A helix-borne arginine stood out at the binding site of the target, a DUF4325 domain-containing protein from Pseudomonadota, offering a positive charge beside a largely nonpolar patch. The binder was an 88-residue minibinder. All structures were modeled, and every verdict on binding was a prediction drawn from the computed interface rather than a measurement.

Target sequence: MKTKVFSPEGTDLASRRTAAQLRNQVTTVLQSGEKVAFDLSNVVSISESYADELFGVLALEHGITEFVESISIRSASPVVLRRIAESIKERLDHEKLQETIQTLVTAKHVQQSQALRNALK

Starting binder: NEEEEEEEEKGELTPYLAEEKKGDKIDKIFIMAFKENGKDVYWVRTEELGDFLEGAKVEFHEDDKITITLPSGKTIDATIKLRNAELQ

In silico complex, binder last:
Amino acid sequence: MKTKVFSPEGTDLASRRTAAQLRNQVTTVLQSGEKVAFDLSNVVSISESYADELFGVLALEHGITEFVESISIRSASPVVLRRIAESIKERLDHEKLQETIQTLVTAKHVQQSQALRNALK
Amino acid sequence: NEEEEEEEEKGELTPYLAEEKKGDKIDKIFIMAFKENGKDVYWVRTEELGDFLEGAKVEFHEDDKITITLPSGKTIDATIKLRNAELQ
Repeated sequence: MKTKVFSPEGTDLASRRTAAQLRNQVTTVLQSGEKVAFDLSNVVSISESYADELFGVLALEHGITEFVESISIRSASPVVLRRIAESIKERLDHEKLQETIQTLVTAKHVQQSQALRNALK
Repeated sequence: NEEEEEEEEKGELTPYLAEEKKGDKIDKIFIMAFKENGKDVYWVRTEELGDFLEGAKVEFHEDDKITITLPSGKTIDATIKLRNAELQ
């Protein structure tokens, strides 16, 4: 399986728009069945918004299995690695919370609908 | 005074997918590993809990076996099933 290496432009990754553009390119490569590696050796800093838009969204949209199999993150400083891990955590934790809330809301709606139908009898 | 971190230590974010066999069920475990200040850092998410927990410890054994100690002190014996070989 072939690996495409992406080296984000710049030493200070801050633009959400630039992150999203790179993510679109990465997604195209993943959809073709190839693996992706991020070479972060030139990166000095990464903003919360950039890390979220690129790595957080990749993890959320592609899922954990594909992320583990097909995405590698190389040559980054510990500060950058922690920021990336935080972005992935926040997206996956938020997804779980939203699923829980939706389940409870749906269950309450079903209960209320049944009670209304019974009352109308 | 705050000191700057020691010399910048380039590293990888190493994800693992592991499994804990619970009778006939399998609980999937996602681990993110990296080095920070010379220490191994593990963030662990189990399918049962759904949230990532920082501060876990992971011991690696032969045959891809691992023992995970959660911040609560709970231990999990699991087997690594998936890793990206290019992160070695």

Initially, binder E36 and E54 formed salt bridges with that arginine, target R82. Binder F30, M32, F34 and W43 lay against the target's helices, while the backbone of binder G11 and L13 hydrogen-bonded to target I73, S75 and A76. Each variant was compared with its parent, the best design up to that point. All substitutions were in the binder.

## Variant 1: F34Y, E54D

F34Y with E54D left the prediction essentially unchanged, and the parent was kept. On the binder's second strand, tyrosine covered target L81 and R82 as phenylalanine had. The shorter loop aspartate still paired with target R82, so the main chemistry was preserved, although binder W43 lost contact with target A85.

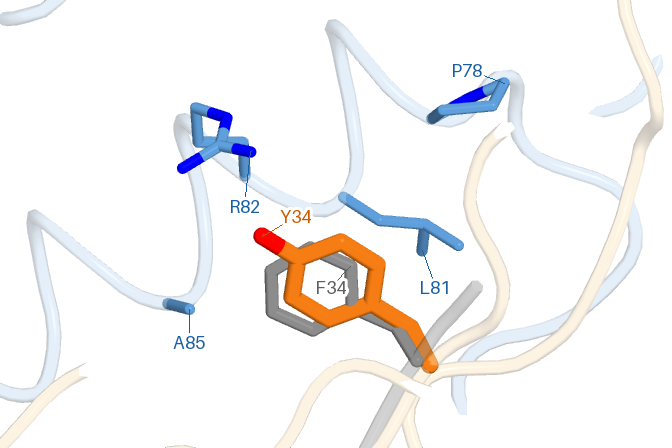
F34Y near target P78, L81, R82 and A85, with the old side chain in gray, the new in orange and target residues in blue. Dashes in these pictures mark polar contacts in a single prediction; the description keeps to bonds found in a majority of the models.

## Variant 2: K10P, E86D

The loop substitutions K10P and E86D scored level with the parent and were not retained. Proline still touched target S75, but lacked lysine's contact with A76 and hydrogen bond to the S41 backbone. Binder D86 gave up glutamate's salt bridge to target R74 and most of its contact with T3. These interactions appeared dispensable here.

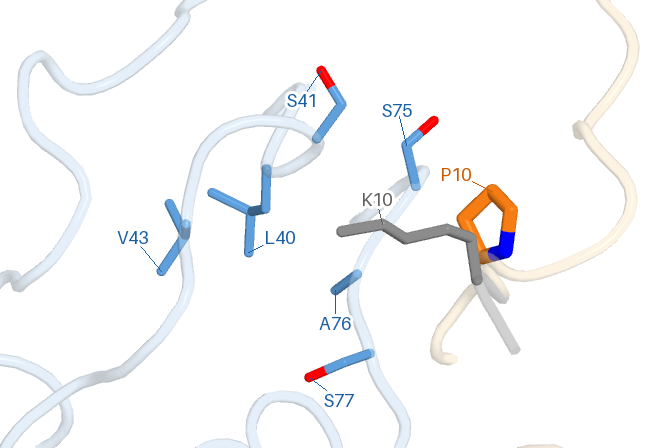
K10P with target S41, S75, A76 and neighbors.

## Variant 3: Y16A, R45E

Y16A with R45E came out far behind in the prediction and was discarded. Both original strand residues had only grazed the target, Y16 at V68 and R45 at I64 and L92. Alanine remained marginal, and glutamate even gained a salt bridge to target K96. The contacts did not explain the drop.

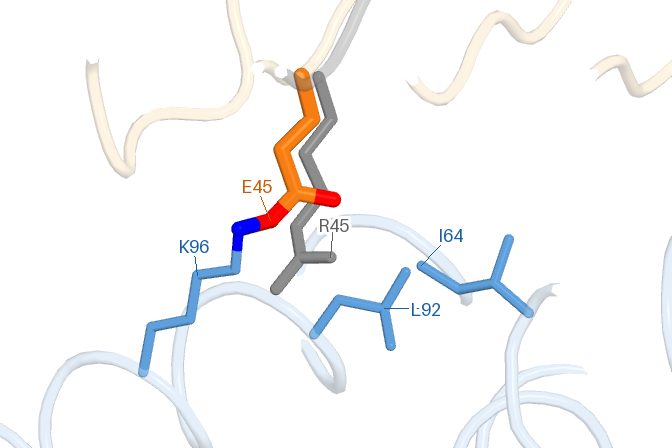
R45E with target I64, L92 and K96.

## Variant 4: Y16W, R45Y

The design carrying Y16W and R45Y was expected to be a much weaker binder, so the parent stood. Its placement on the target was too uncertain to assign new contacts. Together with variant 3, this suggested that binder Y16, R45 or both mattered beyond their slight target contacts, perhaps by supporting the binder's sheet.

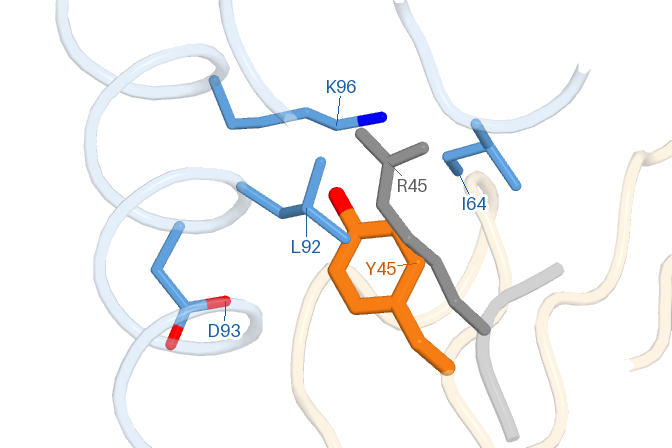
R45Y with target I64, L92, D93 and K96.

## Variant 5: E12D, L82K

E12D with L82K came out ahead in the prediction and became the parent. In the binder loop, E12 had only brushed the target, whereas D12 lay against R74 and hydrogen-bonded to the S75 backbone. On the sixth strand, lysine kept leucine's contacts with target T65 and E69 and added a salt bridge to E69, plausibly suiting this acidic spot better. Binder N84 also gained a backbone hydrogen bond with target V68 and contact with E69. Neither substitution could be credited alone.

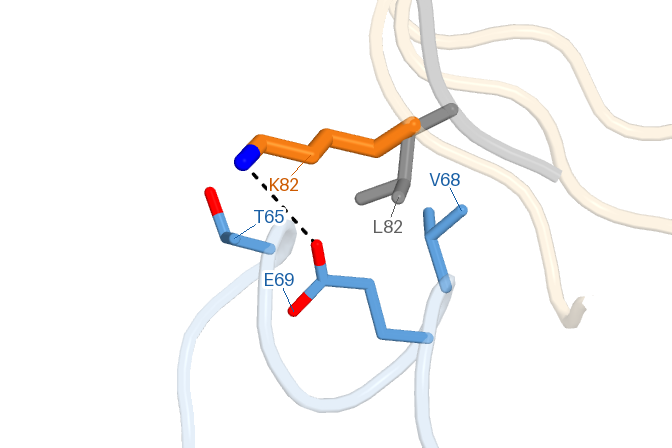
L82K with target T65, V68 and E69.

## Variant 6: D12Q, F34Y

Combining D12Q and F34Y made no appreciable difference to the score, and neither was adopted. Glutamine lost aspartate's hydrogen bond to target S75 and only skimmed R74, while tyrosine again covered target L81 and R82. The contacts of binder D12 therefore seemed inessential.

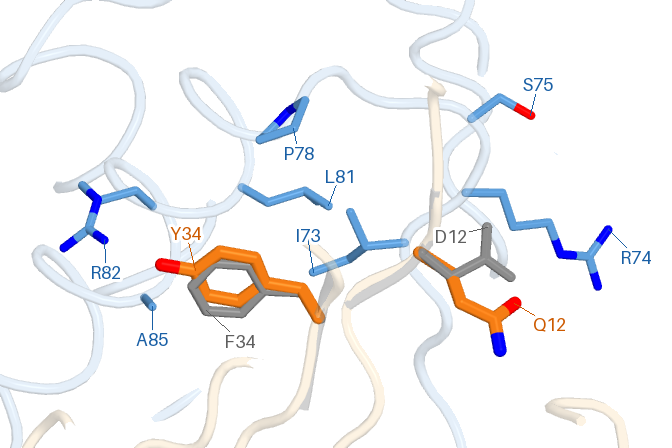
F34Y and D12Q with target R74, S75, L81, R82 and neighbors.

## Variant 7: E8Y, G11L

E8Y with G11L was far inferior by the score and was dropped. In the binder's first helix, tyrosine lost glutamate's faint contact with target P78. Leucine kept glycine's backbone bonds to target S75 and A76 and reached P78 and L81. However, binder K10, P15 and F34 lost contact with target A76, F67 and R82, respectively. A side chain at position 11 may have strained the loop, although E8Y could also have contributed.

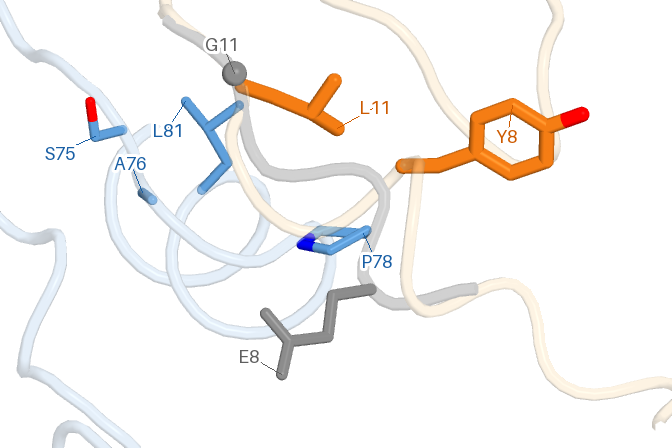
G11L and E8Y with target S75, A76, P78 and L81.

## Variant 8: F52M, E86D

With F52M and E86D, the design was expected to be a stronger binder, and both were carried forward. Phenylalanine had rested on target K89 and L92; methionine kept the K89 contact, and its backbone hydrogen-bonded to K89 and D93. Binder D86 retained glutamate's hydrogen bond to target T3 but not its R74 salt bridge.

Binder L17 gained contact with target I64 and V68, and F34 with A85, while binder E36 left target P78 and K82 left T65. Flexible methionine may have let the loop settle against the helix, but its effect was not isolated.

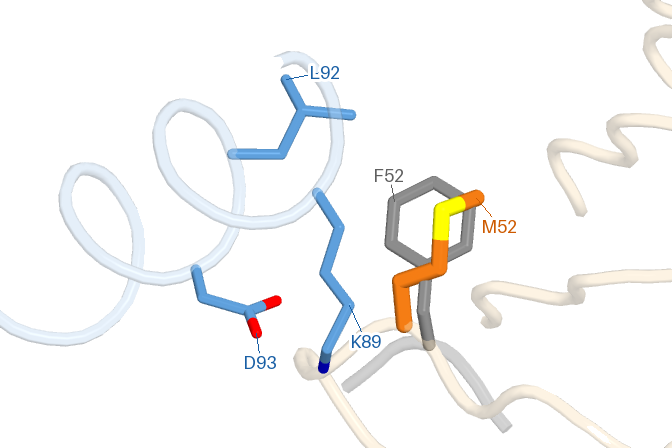
F52M with target K89, L92 and D93.

## Variant 9: P15F, A85P

P15F with A85P neither gained nor lost ground in the prediction, leaving the parent in place. On the first strand, phenylalanine extended proline's contacts with target F67 and V68 to I73 and I88. Binder P85 lost alanine's slight contact with target K35. The added nonpolar packing may have been offset, since binder L13 and F34 left target A85 and L17 left I64.

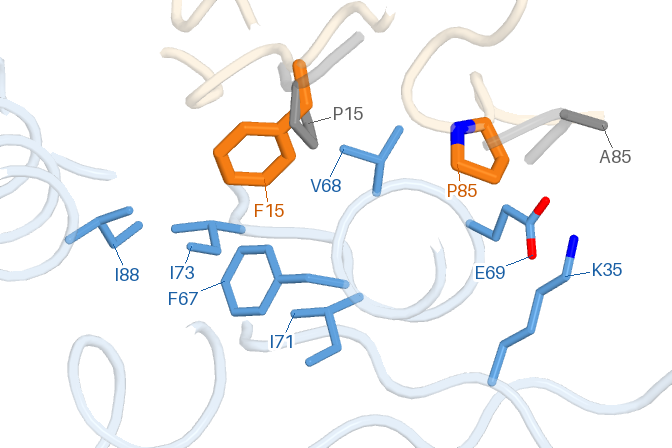
P15F and A85P with target K35, F67, V68, I73, I88 and neighbors.

## Variant 10: E8I, N84S

The score was about the same with E8I and N84S, which were set aside. Isoleucine touched target S77 instead of P78. The shorter serine lost asparagine's hydrogen bonds to target K35, V68 and E69. Binder D86 meanwhile gained a hydrogen bond to target S72 and a salt bridge to R74, possibly compensating.

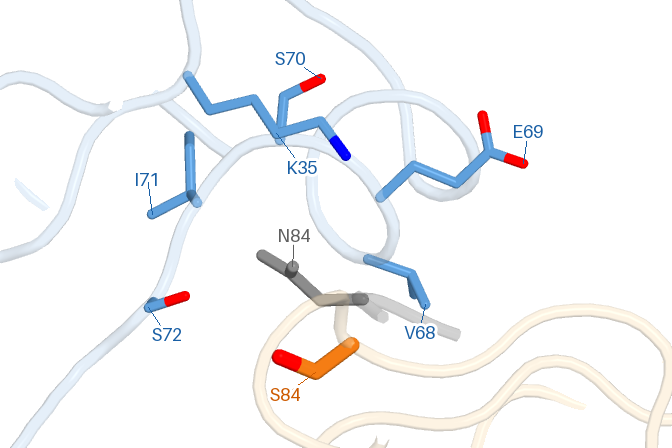
N84S with target K35, V68, E69, S72 and neighbors.

## Variant 11: M32Y, A85V

M32Y with A85V fell far behind in the prediction and was rejected. On the second strand, methionine had contacted target A85 and I88, whereas tyrosine kept only I88. Binder L13 also left target I84 and A85, and P15 left F67. Binder position 85 stayed peripheral, brushing target E69 instead of K35. A rigid, polar-tipped ring may have fitted the nonpolar patch poorly, though a cost from valine was not excluded.

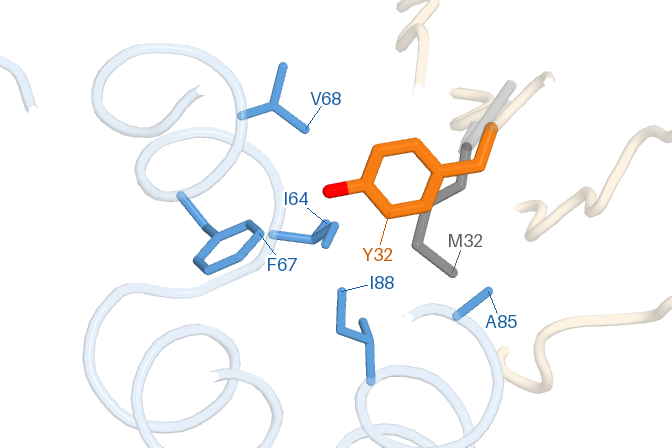
M32Y with target A85, I88 and neighbors.

## Variant 12: L13N, K35N

A much weaker binder was predicted for L13N with K35N, and the parent was kept. Leucine had packed against target I73, I84 and A85 and shared a backbone hydrogen bond with I73; asparagine made no stable contact. Binder position 35 only grazed target P78, before and after. The binder shifted, with K10 losing target S41, S75 and A76, and L49 and D51 engaging target K96. Loss of a hydrophobic anchor was the likelier cause.

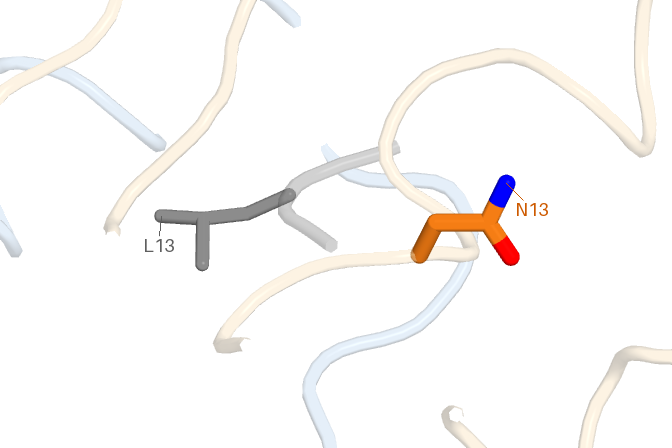
L13N, with the old binder laid onto the new pose and no target residue close enough to be drawn.

## Variant 13: K10R, F30W

K10R with F30W was inferior by the score and was not pursued. Arginine hydrogen-bonded to the backbone of target L40, V43 and S75, replacing lysine's bond to S41. Tryptophan added target F67 and I88 to phenylalanine's contacts with I64, V68 and L92. Yet binder P15 left target F67 and F34 left A85, so the larger side chains may have displaced useful packing.

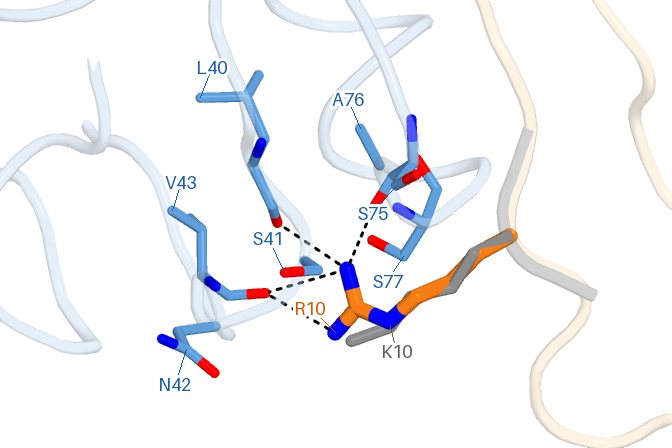
K10R with target L40, S41, V43, S75 and neighbors.

## Variant 14: D51N, G55N

D51N and G55N together were neutral in the prediction and were not kept. Asparagine at binder loop position 51 preserved contact with target D93 while removing the neighboring like charge, apparently to little benefit. Position 55 made no lasting target contact as either residue, and binder E54 gained contact with target K89.

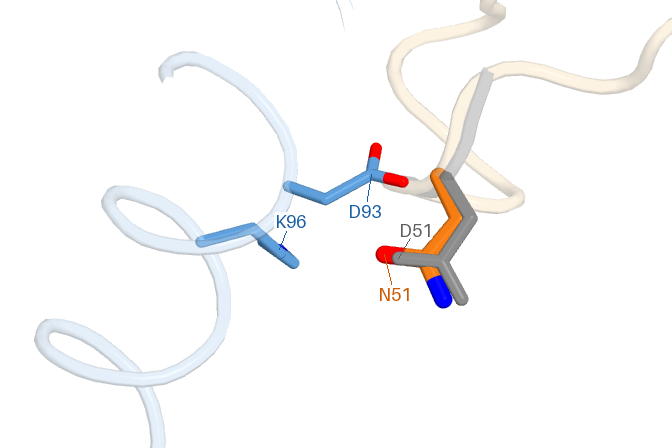
D51N with target D93 and K96.

## Variant 15: E9L, L87V

E9L with L87V was expected to bind about as well as the parent, which stayed. Leucine at position 9, like glutamate, only skirted target A76 and P78. The smaller valine lost binder L87's contact with target S72, suggesting that both loop positions were peripheral.

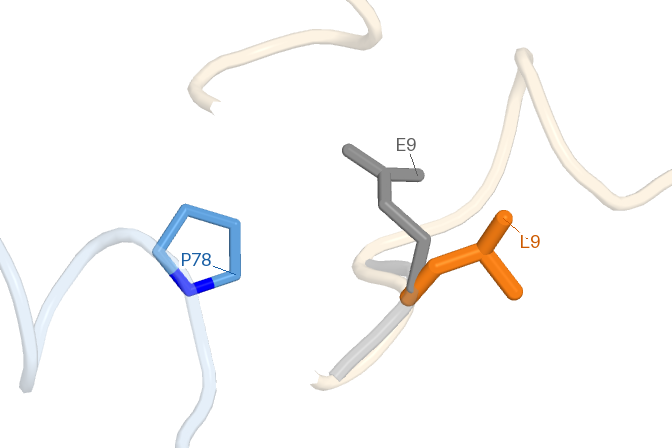
E9L with target P78.

## Variant 16: D51S, E54D

The prediction hardly moved with D51S and E54D, and neither was retained. Serine still touched target D93 without the like charge, and aspartate preserved the salt bridge to target R82. Binder D86 gained a salt bridge to target R74, while L13 left I84 and A85. As in variant 14, neutralizing position 51 brought no evident advantage.

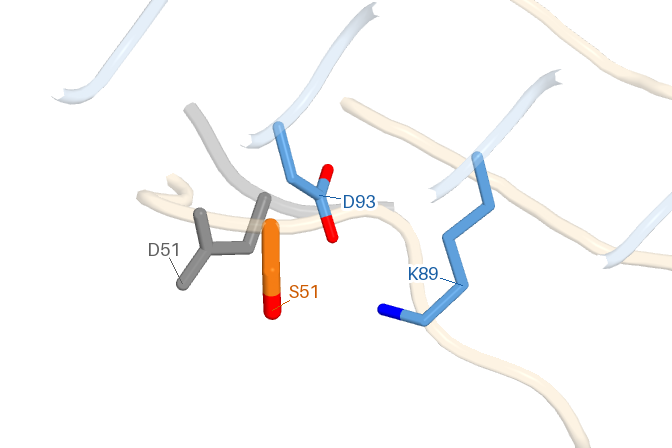
D51S with target K89 and D93.

## What the predictions favored

The best design was variant 8, carrying E12D, L82K, F52M and E86D. It came out far ahead of the start in the prediction, with a confidently modeled interface.

Final binder: NEEEEEEEEKGDLTPYLAEEKKGDKIDKIFIMAFKENGKDVYWVRTEELGDMLEGAKVEFHEDDKITITLPSGKTIDATIKKRNADLQ

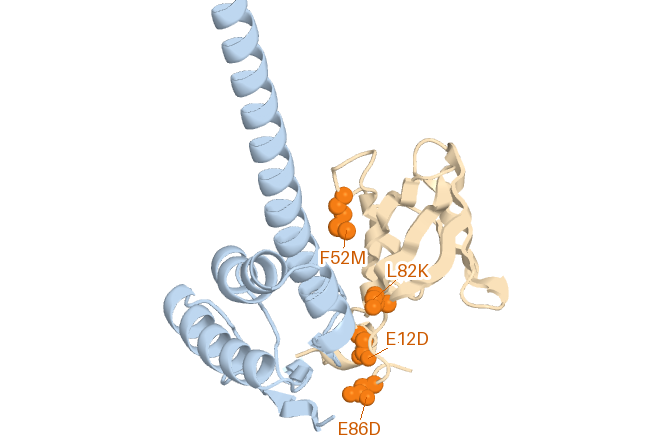
The final complex, with the target in pale blue, the binder in pale orange and side chains differing from the start as orange spheres.

The predictions favored nonpolar side chains of fitting size against the target's helices: binder L13 at target I73, I84 and A85, F30 at I64, V68 and L92, and M32 at A85 and I88. Binder W43 and phenylalanine or tyrosine at 34 covered the area around target R82, which paired with binder E36 and either acidic residue at 54. Binder G11 and L13 supplied backbone bonds. Lysine at 82, facing target E69, and methionine at 52, beside target K89, each belonged to a favored pair of substitutions.

Although substitutions were always paired, the predictions argued against a polar residue at binder position 13, added bulk at 11, 30 or 32, and replacing Y16 and R45 together. Extra contacts alone did not ensure stronger predicted binding.